Designing a minibinder against a putative pterin-4-alpha-carbinolamine dehydratase

The target was a putative bacterial pterin-4-alpha-carbinolamine dehydratase.

Target sequence: MADKGLATDTEIQAALAELPGWKRQNNSLQKTFDLKGFKAAMAFAGTVGELADRADHHPDILIQFHKVTITTSSHDKGGITDRDFRLARQIEAAAKDQMA

Starting minibinder sequence: MTLEELESADYEYLGEMEVSSPSGRRWIAYLFRDEDGRHVIAFIRIDERGRPSPRVPRYRAEIDASDGGPTIRLRYIR

A model of the two together, with the target as the first chain:
Amino acid sequence: MADKGLATDTEIQAALAELPGWKRQNNSLQKTFDLKGFKAAMAFAGTVGELADRADHHPDILIQFHKVTITTSSHDKGGITDRDFRLARQIEAAAKDQMA
Amino acid sequence: MTLEELESADYEYLGEMEVSSPSGRRWIAYLFRDEDGRHVIAFIRIDERGRPSPRVPRYRAEIDASDGGPTIRLRYIR
């Protein structure tokens, strides 16, 4: 959907069914990734930053030693939009080689 | 942000860390202090020939050291 308006609860539930480990929290999509040490966590943050820059949509990133929590929402809209779903899918695709 | 814009920024260099993914993607994470005394982290992607990417995501960084290791909160800045 090209419309950048807020996703409905039904749309969010449908998107989360396709995003393993992601959850809705505080009008955001959130997932914590467990990496193999601090350097791997920093490299994952770099990967997410590259994806976000290409998408022109940037999440909050929290690094707690070997864990990285990604939180994405569309602050200009006050909630979750299709841009958040697309970013989450890209992050999932990238995570597969980081968590192997 | 572009690499050229980062190089012209009025930042104090504090350090760097080279990191790589299992797939071999390489970044240098640079730590700076801005004019207001706040931390900034920029991730510079390095290709296989050692060349930096011209586009560089950067973040306001809040860093807290603890017994369990560092906690870093990153918020993107343009």
């Amino acid at each position: 959907m090209a419309d950048k308006g807020l996703a409905t609860d039904t749309e969010i539930q449908a998107a989360l069914a396709e995003l393993p480990g992601w959850k809705r929290q505080n009008n955001s999509l959130q997932k914590t990734f467990d990496l193999k040490g601090f350097k791997a966590a920093m490299a994952f943050a770099g990967t997410v930053g590259e994806l976000a820059d290409r998408a022109d949509h940037h999440p909050d990133i929290l690094i707690q030693f070997h864990k990285v929590t990604i939180t994405t929402s569309s602050h200009d809209k006050g909630g979750i939009t299709d841009r958040d779903f697309r970013l989450a899918r890209q992050i999932e695709a990238a995570a597969k080689d980081q968590m192997a | 942000m572009t690499l050229e814009e980062l190089e012209s920024a009025d930042y104090e260099y504090l350090g760097e860390m080279e990191v790589s993914s299992p797939s071999g993607r390489r970044w240098i994470a640079y730590l700076f202090r801005d004019e207001d005394g706040r931390h900034v982290i920029a991730f510079i992607r390095i290709d296989e020939r050692g060349r930096p990417s011209p586009r560089v995501p950067r973040y306001r960084a809040e860093i807290d050291a603890s017994d369990g290791g560092p906690t870093i909160r990153l918020r993107y800045i343009r």

All structures and binding changes described here were predicted by a computational model, not observed in experiments.

The first design made the edits I72W and L74Y, and the prediction was that binding fell sharply. The binder's Ile72 and Leu74, on its fifth strand, had formed backbone hydrogen bonds with target strand residues Ile63 and Ile61, while resting against target Phe38 and Ile61. The variant could not be placed reliably, perhaps because bulky rings disturbed this strand pairing. The starting design remained the current lead.

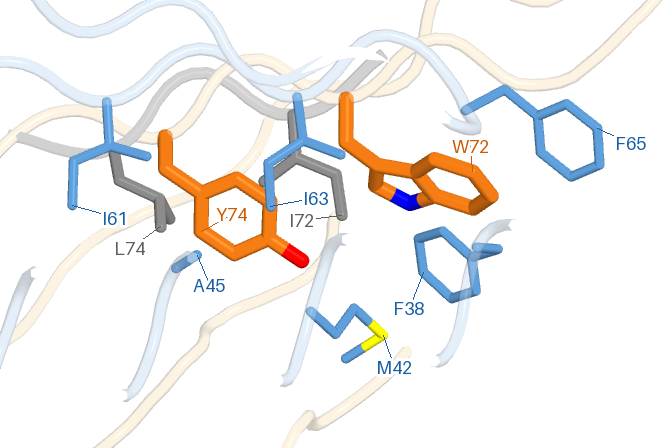
I72W and L74Y near target Phe38, Ile61 and Ile63, with old side chains in gray, new ones in orange and target residues in blue. Throughout, dashed lines are the polar contacts of just the one model drawn; the description keeps to bonds found in a majority of the models.

The design with R55K and L74F was predicted to perform far worse than the current lead. The binder's loop residue Arg55 had only grazed target Asp53, and lysine kept its charge. Crowding by the new ring beside target Ile61 seemed the likelier reason that no dependable complex emerged, although neither edit was tested alone.

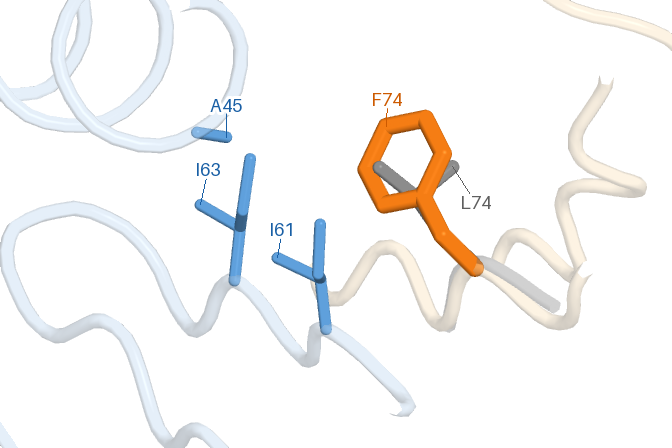
L74F beside target Ala45, Ile61 and Ile63.

Next to the current lead, the R78I design was expected to bind worse. The binder's terminal arginine had brushed target Asp56, whereas isoleucine found no lasting partner, so a weak charge attraction may have been lost. Elsewhere, binder Ser23 lost its hydrogen bond to target Asp97.

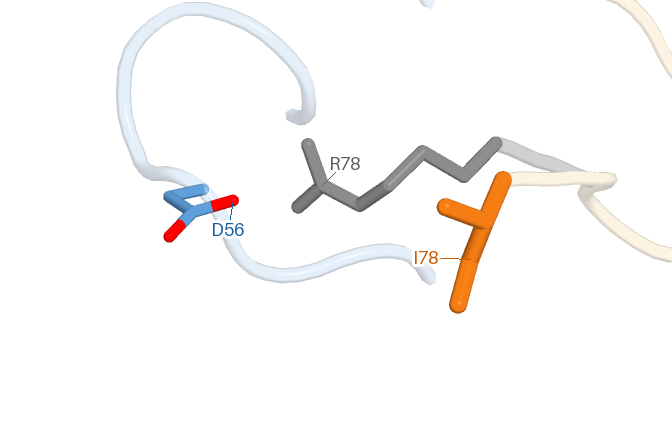
R78I with target Asp56.

When M17Q, S20V, R45F and T71Q were applied, modelled binding weakened greatly, and the complex became uncertain. Binder Met17, on the first strand, had lain against target Phe38, Lys39 and Met42, and binder Arg45, on the third, had formed a salt bridge with target Glu50. Losing that nonpolar cover and charge pair plausibly mattered more than changing binder Ser20 and Thr71, which had hardly reached the target.

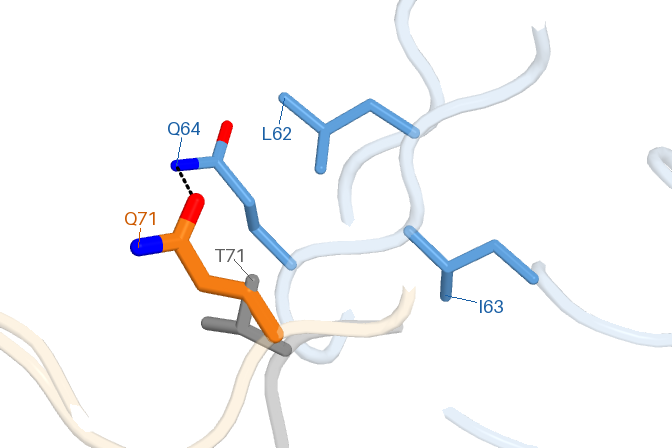
T71Q alongside target Leu62, Ile63 and Gln64.

For W27Y with P54N, the prediction was that binding rose sharply. On the binder's second strand, Trp27 had covered target helix residues Ala43, Gly46 and Thr47. Tyrosine still lay over the latter two and added hydrogen bonds to target Thr47 and Glu50, while binder Arg45 settled against Glu50 as well. A ring tipped with a hydroxyl suits a flat patch with a polar rim. Binder loop position 54 had no lasting contact before or after, making tyrosine the likelier, though unproven, cause. Both edits were carried forward.

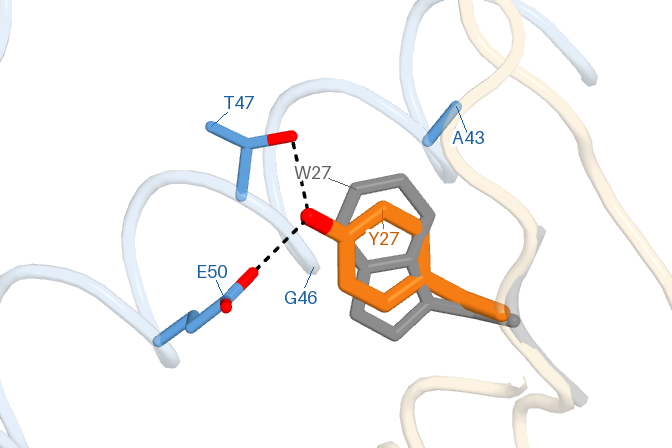
W27Y over target Ala43, Gly46, Thr47 and Glu50.

The design with R45E and L74Y performed far worse in the model than the current lead, and its placement was unreliable. Glutamate replaced the binder's salt bridge to target Glu50 with a likely repulsion, and tyrosine again put a ring beside target Ile61. Either could have been responsible.

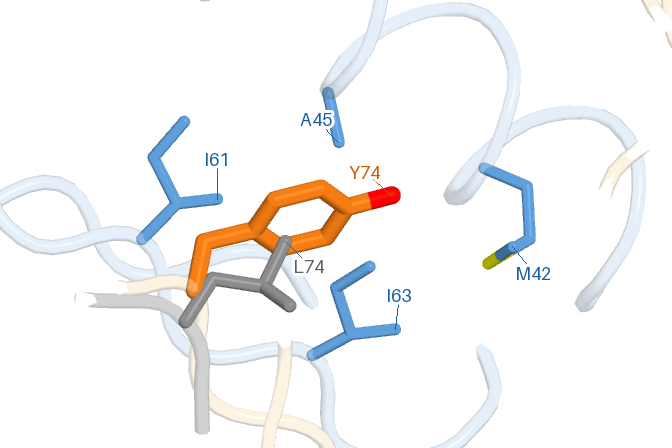
L74Y among target Met42, Ala45, Ile61 and Ile63.

Compared with the current lead, the Y59H design was predicted to bind far worse. Tyr59, on the binder's fourth strand, had leaned on target Ile61, and with histidine no convincing bound arrangement appeared. The smaller, more polar ring may have offered too little nonpolar contact in this particular sequence.

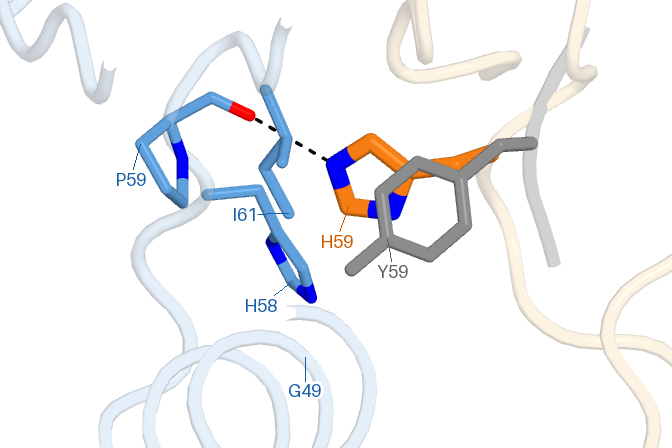
Y59H near target Gly49, His58, Pro59 and Ile61.

With I28T applied, binding was expected to stay about the same. Neither side chain at this position on the binder's second strand kept any contact with the target, which probably explained the indifference. The edit was not retained.

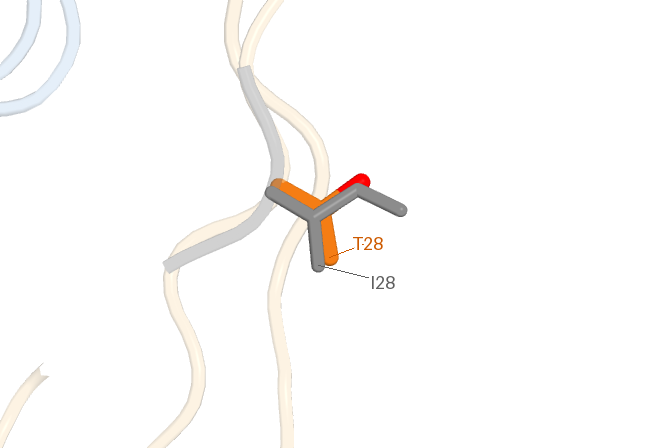
I28T, with no target residue close enough to be drawn.

For M17L, E18L, Y59W and Y76D, predicted binding was down steeply. Binder Met17 had covered the patch around target Phe38, binder Glu18 had skimmed target Lys39, and binder Tyr59 and Tyr76 had met target Ile61 and His58, respectively. Extra bulk at 59 or loss of the ring at 76 might have hurt, but no reliable structure emerged and the edits could not be judged separately.

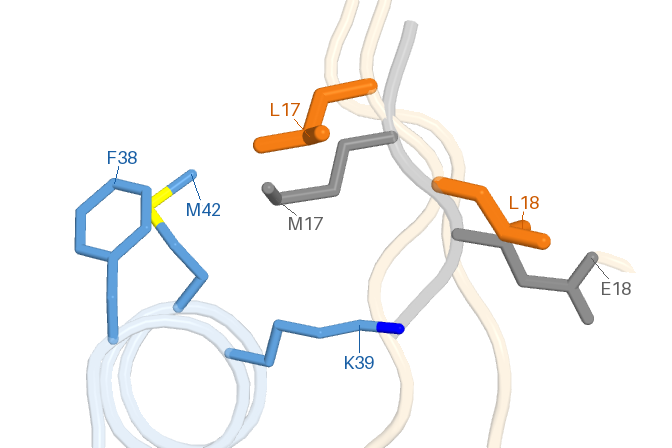
M17L and E18L beside target Phe38, Lys39 and Met42.

The design with S21K, R25H, G68K and R75M was computed to perform far worse than the current lead. Methionine removed a salt bridge between Arg75, on the binder's fifth strand, and target Asp60. Binder positions 21 and 22 loosened their hold on target Gln98, binder His25 made no lasting contact, and binder Tyr27 lost its hydrogen bond to target Thr47. A faint contact from binder Lys68 to target Phe65 and a hydrogen bond from binder Tyr76 to target His58 apparently did not compensate.

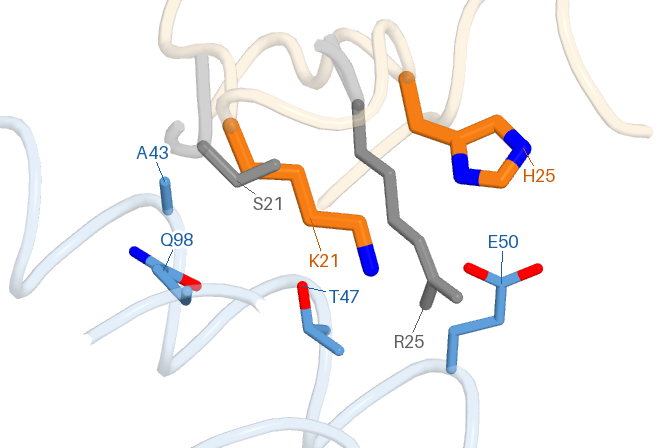
S21K and R25H with target Ala43, Thr47, Glu50 and Gln98.

Next to the current lead, the design with V19K and R55M was expected to bind far worse. Val19, on the binder's first strand, had nestled among target Lys39, Met42 and Ala43, a largely nonpolar site with a positive neighbour that would be unlikely to welcome lysine. Methionine also removed the salt bridge that binder Arg55 now made with target Asp53. The model found no trustworthy complex.

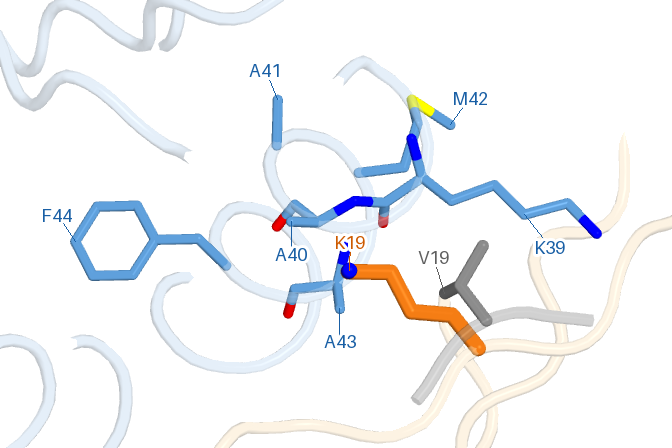
V19K laid onto the earlier design's pose, near target Lys39, Met42 and Ala43.

When P57V was applied, predicted binding strengthened. Pro57, on the binder's fourth strand, had sat against target Gly49, and valine kept that contact while reaching target Asp53. Valine favors strands, and its compact branched shape probably fitted the shallow space that glycine leaves on a helix. This design became the current lead.

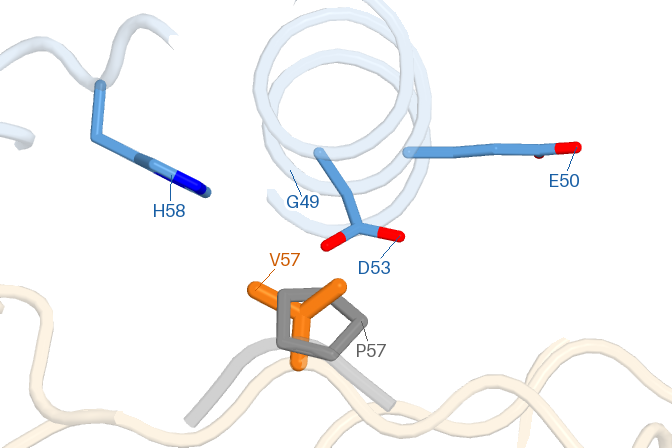
P57V facing target Gly49, Glu50, Asp53 and His58.

For R55E with L74Y, the prediction was a large drop in binding. Binder Arg55 had paired with target Asp53 while lying near the like charge of target Arg54, so reversing it may have relieved one repulsion only to create another. Tyrosine beside target Ile61 was again a suspect, and again the binder had no well-defined position.

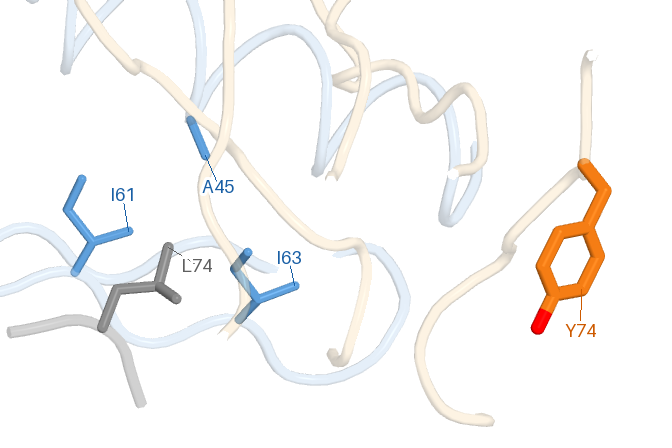
L74Y laid onto the earlier design's pose, beside target Ala45, Ile61 and Ile63.

The design with Y27W, R55A, Y59R and R73M was predicted to fare far worse than the current lead. It gave up the hydroxyl that bonded to target Thr47 and Glu50 and the salt bridge to target Asp53. It also put a charge beside target Ile61 and altered the side chain resting on target Leu62. No credible complex resulted, and the blame could not be divided.

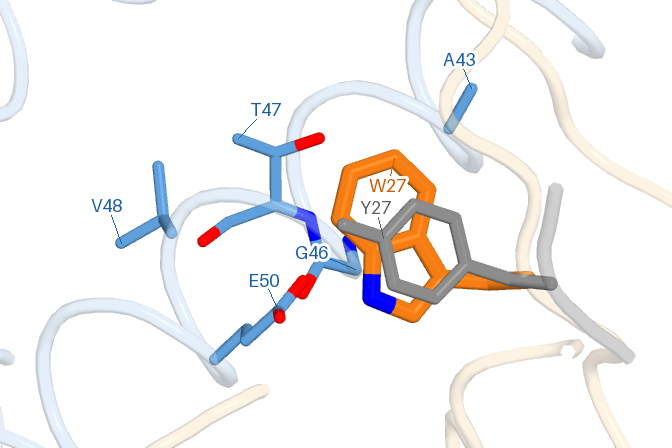
Y27W laid onto the earlier design's pose, near target Gly46, Thr47 and Glu50.

Compared with the current lead, the design with M17L, E18D, Y59H and G69R was expected to bind better. Binder Leu17 kept target Phe38 and Lys39 but let go of Met42, while binder Ile72 gained contact with target Ile63. Binder Asp18 and His59 only grazed target Lys39 and Ile61, and the binder's loop residue Arg69 had no steady partner. These contacts did not readily explain the gain. Y59H had been very costly alone, so its effect apparently depended on the surrounding sequence. All four edits were carried forward.

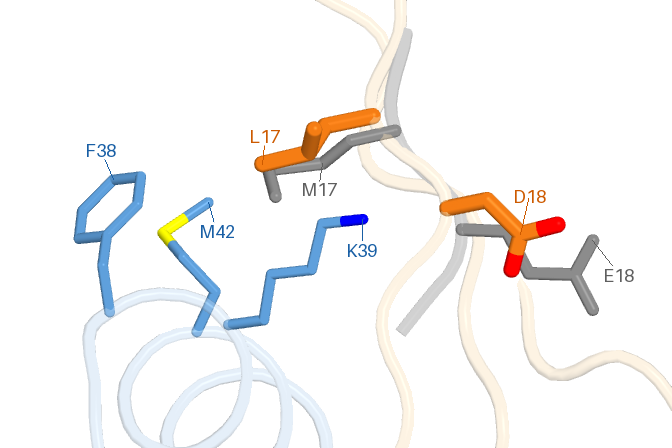
M17L and E18D next to target Phe38, Lys39 and Met42.

When V19L, R38E, F43W and Y76L were applied, modelled binding weakened. Both leucines kept their predecessors' partners, and binder position 38 stayed clear of the target. On the binder's third strand, Trp43 still covered target Met42 and Gly46 and added a hydrogen bond to the Met42 backbone. However, binder Arg45 came near the like charge of target Arg54, and binder Ser21 lost target Gln98, suggesting that added bulk had shifted the fit.

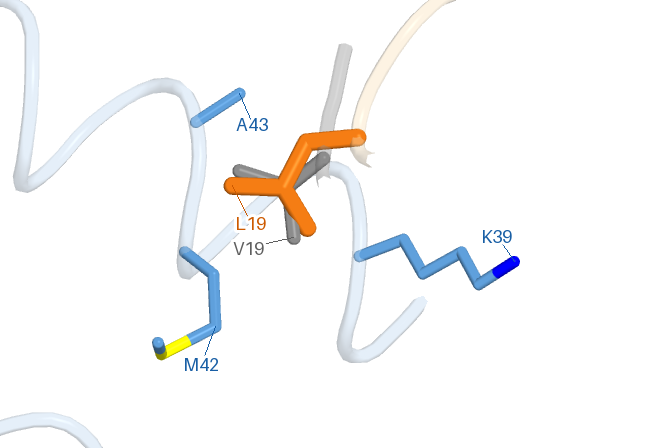
V19L among target Lys39, Met42 and Ala43.

For V57W with Y76L, computed binding was far lower. Binder Trp57 stayed on target Gly49 but traded target Asp53 for Glu50, while binder Leu76 still met target His58. Binder Arg45 again approached target Arg54, although binder Arg55 moved away from it. Tryptophan was perhaps too large for this shallow site, but it was not tested alone.

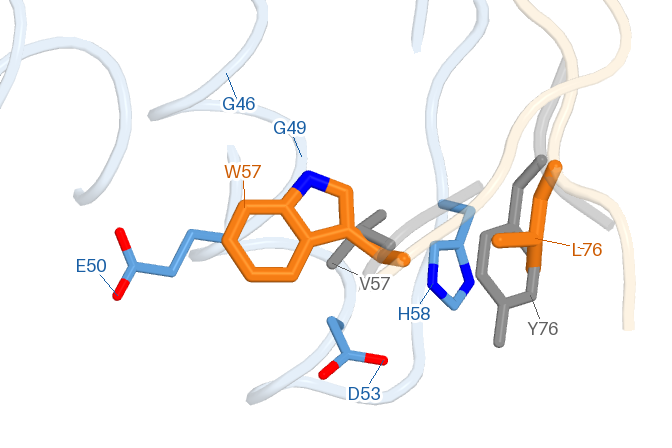
V57W and Y76L with target Gly49, Glu50, Asp53 and His58.

The L74V design was predicted to perform far worse than the current lead. Valine kept both the backbone hydrogen bond and the side-chain contact with target Ile61, so the contacts did not explain the loss. Together with the aromatic replacements, it suggested that this site needed the particular length and shape of leucine.

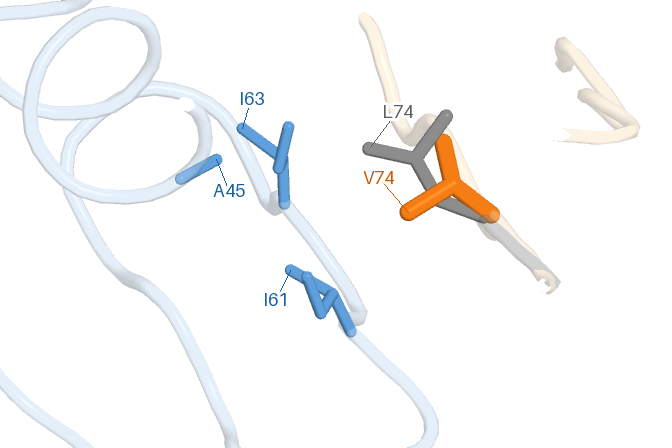
L74V beside target Ala45, Ile61 and Ile63.

Next to the current lead, the design with V19E, S20E, F43Y and Y76R was expected to bind far worse. Binder Glu19 lost valine's contacts with target Lys39, Met42 and Ala43, and binder Glu20 merely brushed target Ala40. Binder Tyr43 gained a hydrogen bond to the target's Met42 backbone, and binder Arg76 formed a salt bridge with target Asp53 as binder Arg55 lost its own. The new polar bonds apparently could not replace the lost nonpolar fit.

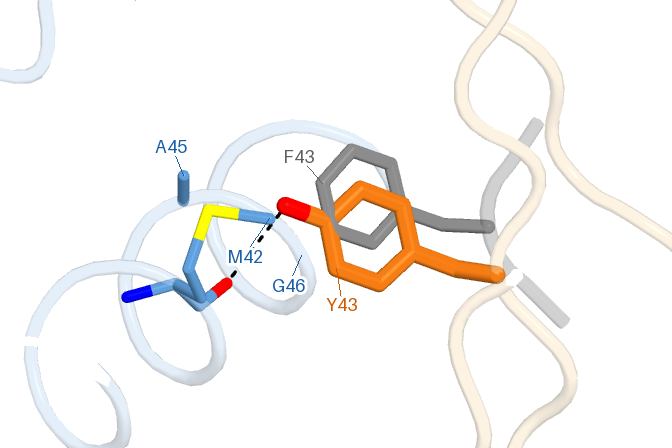
F43Y over target Met42, Ala45 and Gly46.

The best design overall carried M17L, E18D, W27Y, P54N, P57V, Y59H and G69R, and was predicted to bind far better than the starting design.

Final sequence: MTLEELESADYEYLGELDVSSPSGRRYIAYLFRDEDGRHVIAFIRIDERGRPSNRVVRHRAEIDASDGRPTIRLRYIR

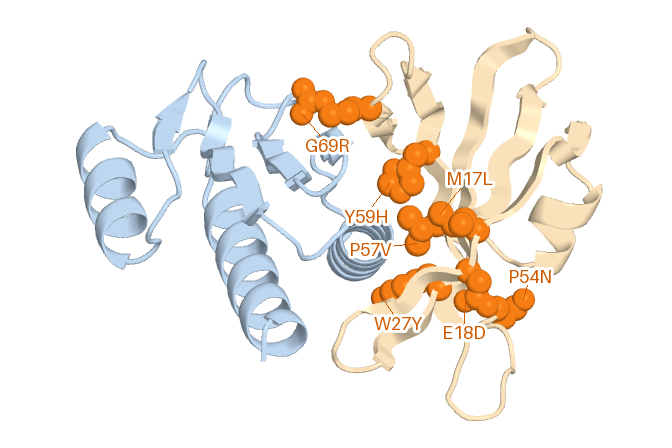
The whole final complex, with the target in pale blue, the binder in pale orange and side chains that differ from the start as orange spheres.

The predictions favored a binder that paired its backbone at Pro70, Ile72 and Leu74 with target Phe65, Ile63 and Ile61, and laid its sheet across the neighbouring target helix. On that sheet they favored modest nonpolar side chains at 17 and 19, phenylalanine at 43, valine at 57 over target Gly49, and tyrosine at 27 to bond with target Thr47 and Glu50. At the rim, the best design kept Arg45 and Arg55 opposite target Glu50 and Asp53, and Tyr76 against target His58.

The predictions disfavored every replacement tried for binder Leu74, whether larger or smaller. On the weaker evidence of combined edits, they also disfavored a charge at binder position 19, larger rings at 43, tryptophan at 57 or 72, and loss of the arginines facing the target's acidic residues. New hydrogen bonds were no assurance of better predicted binding when the surrounding fit suffered.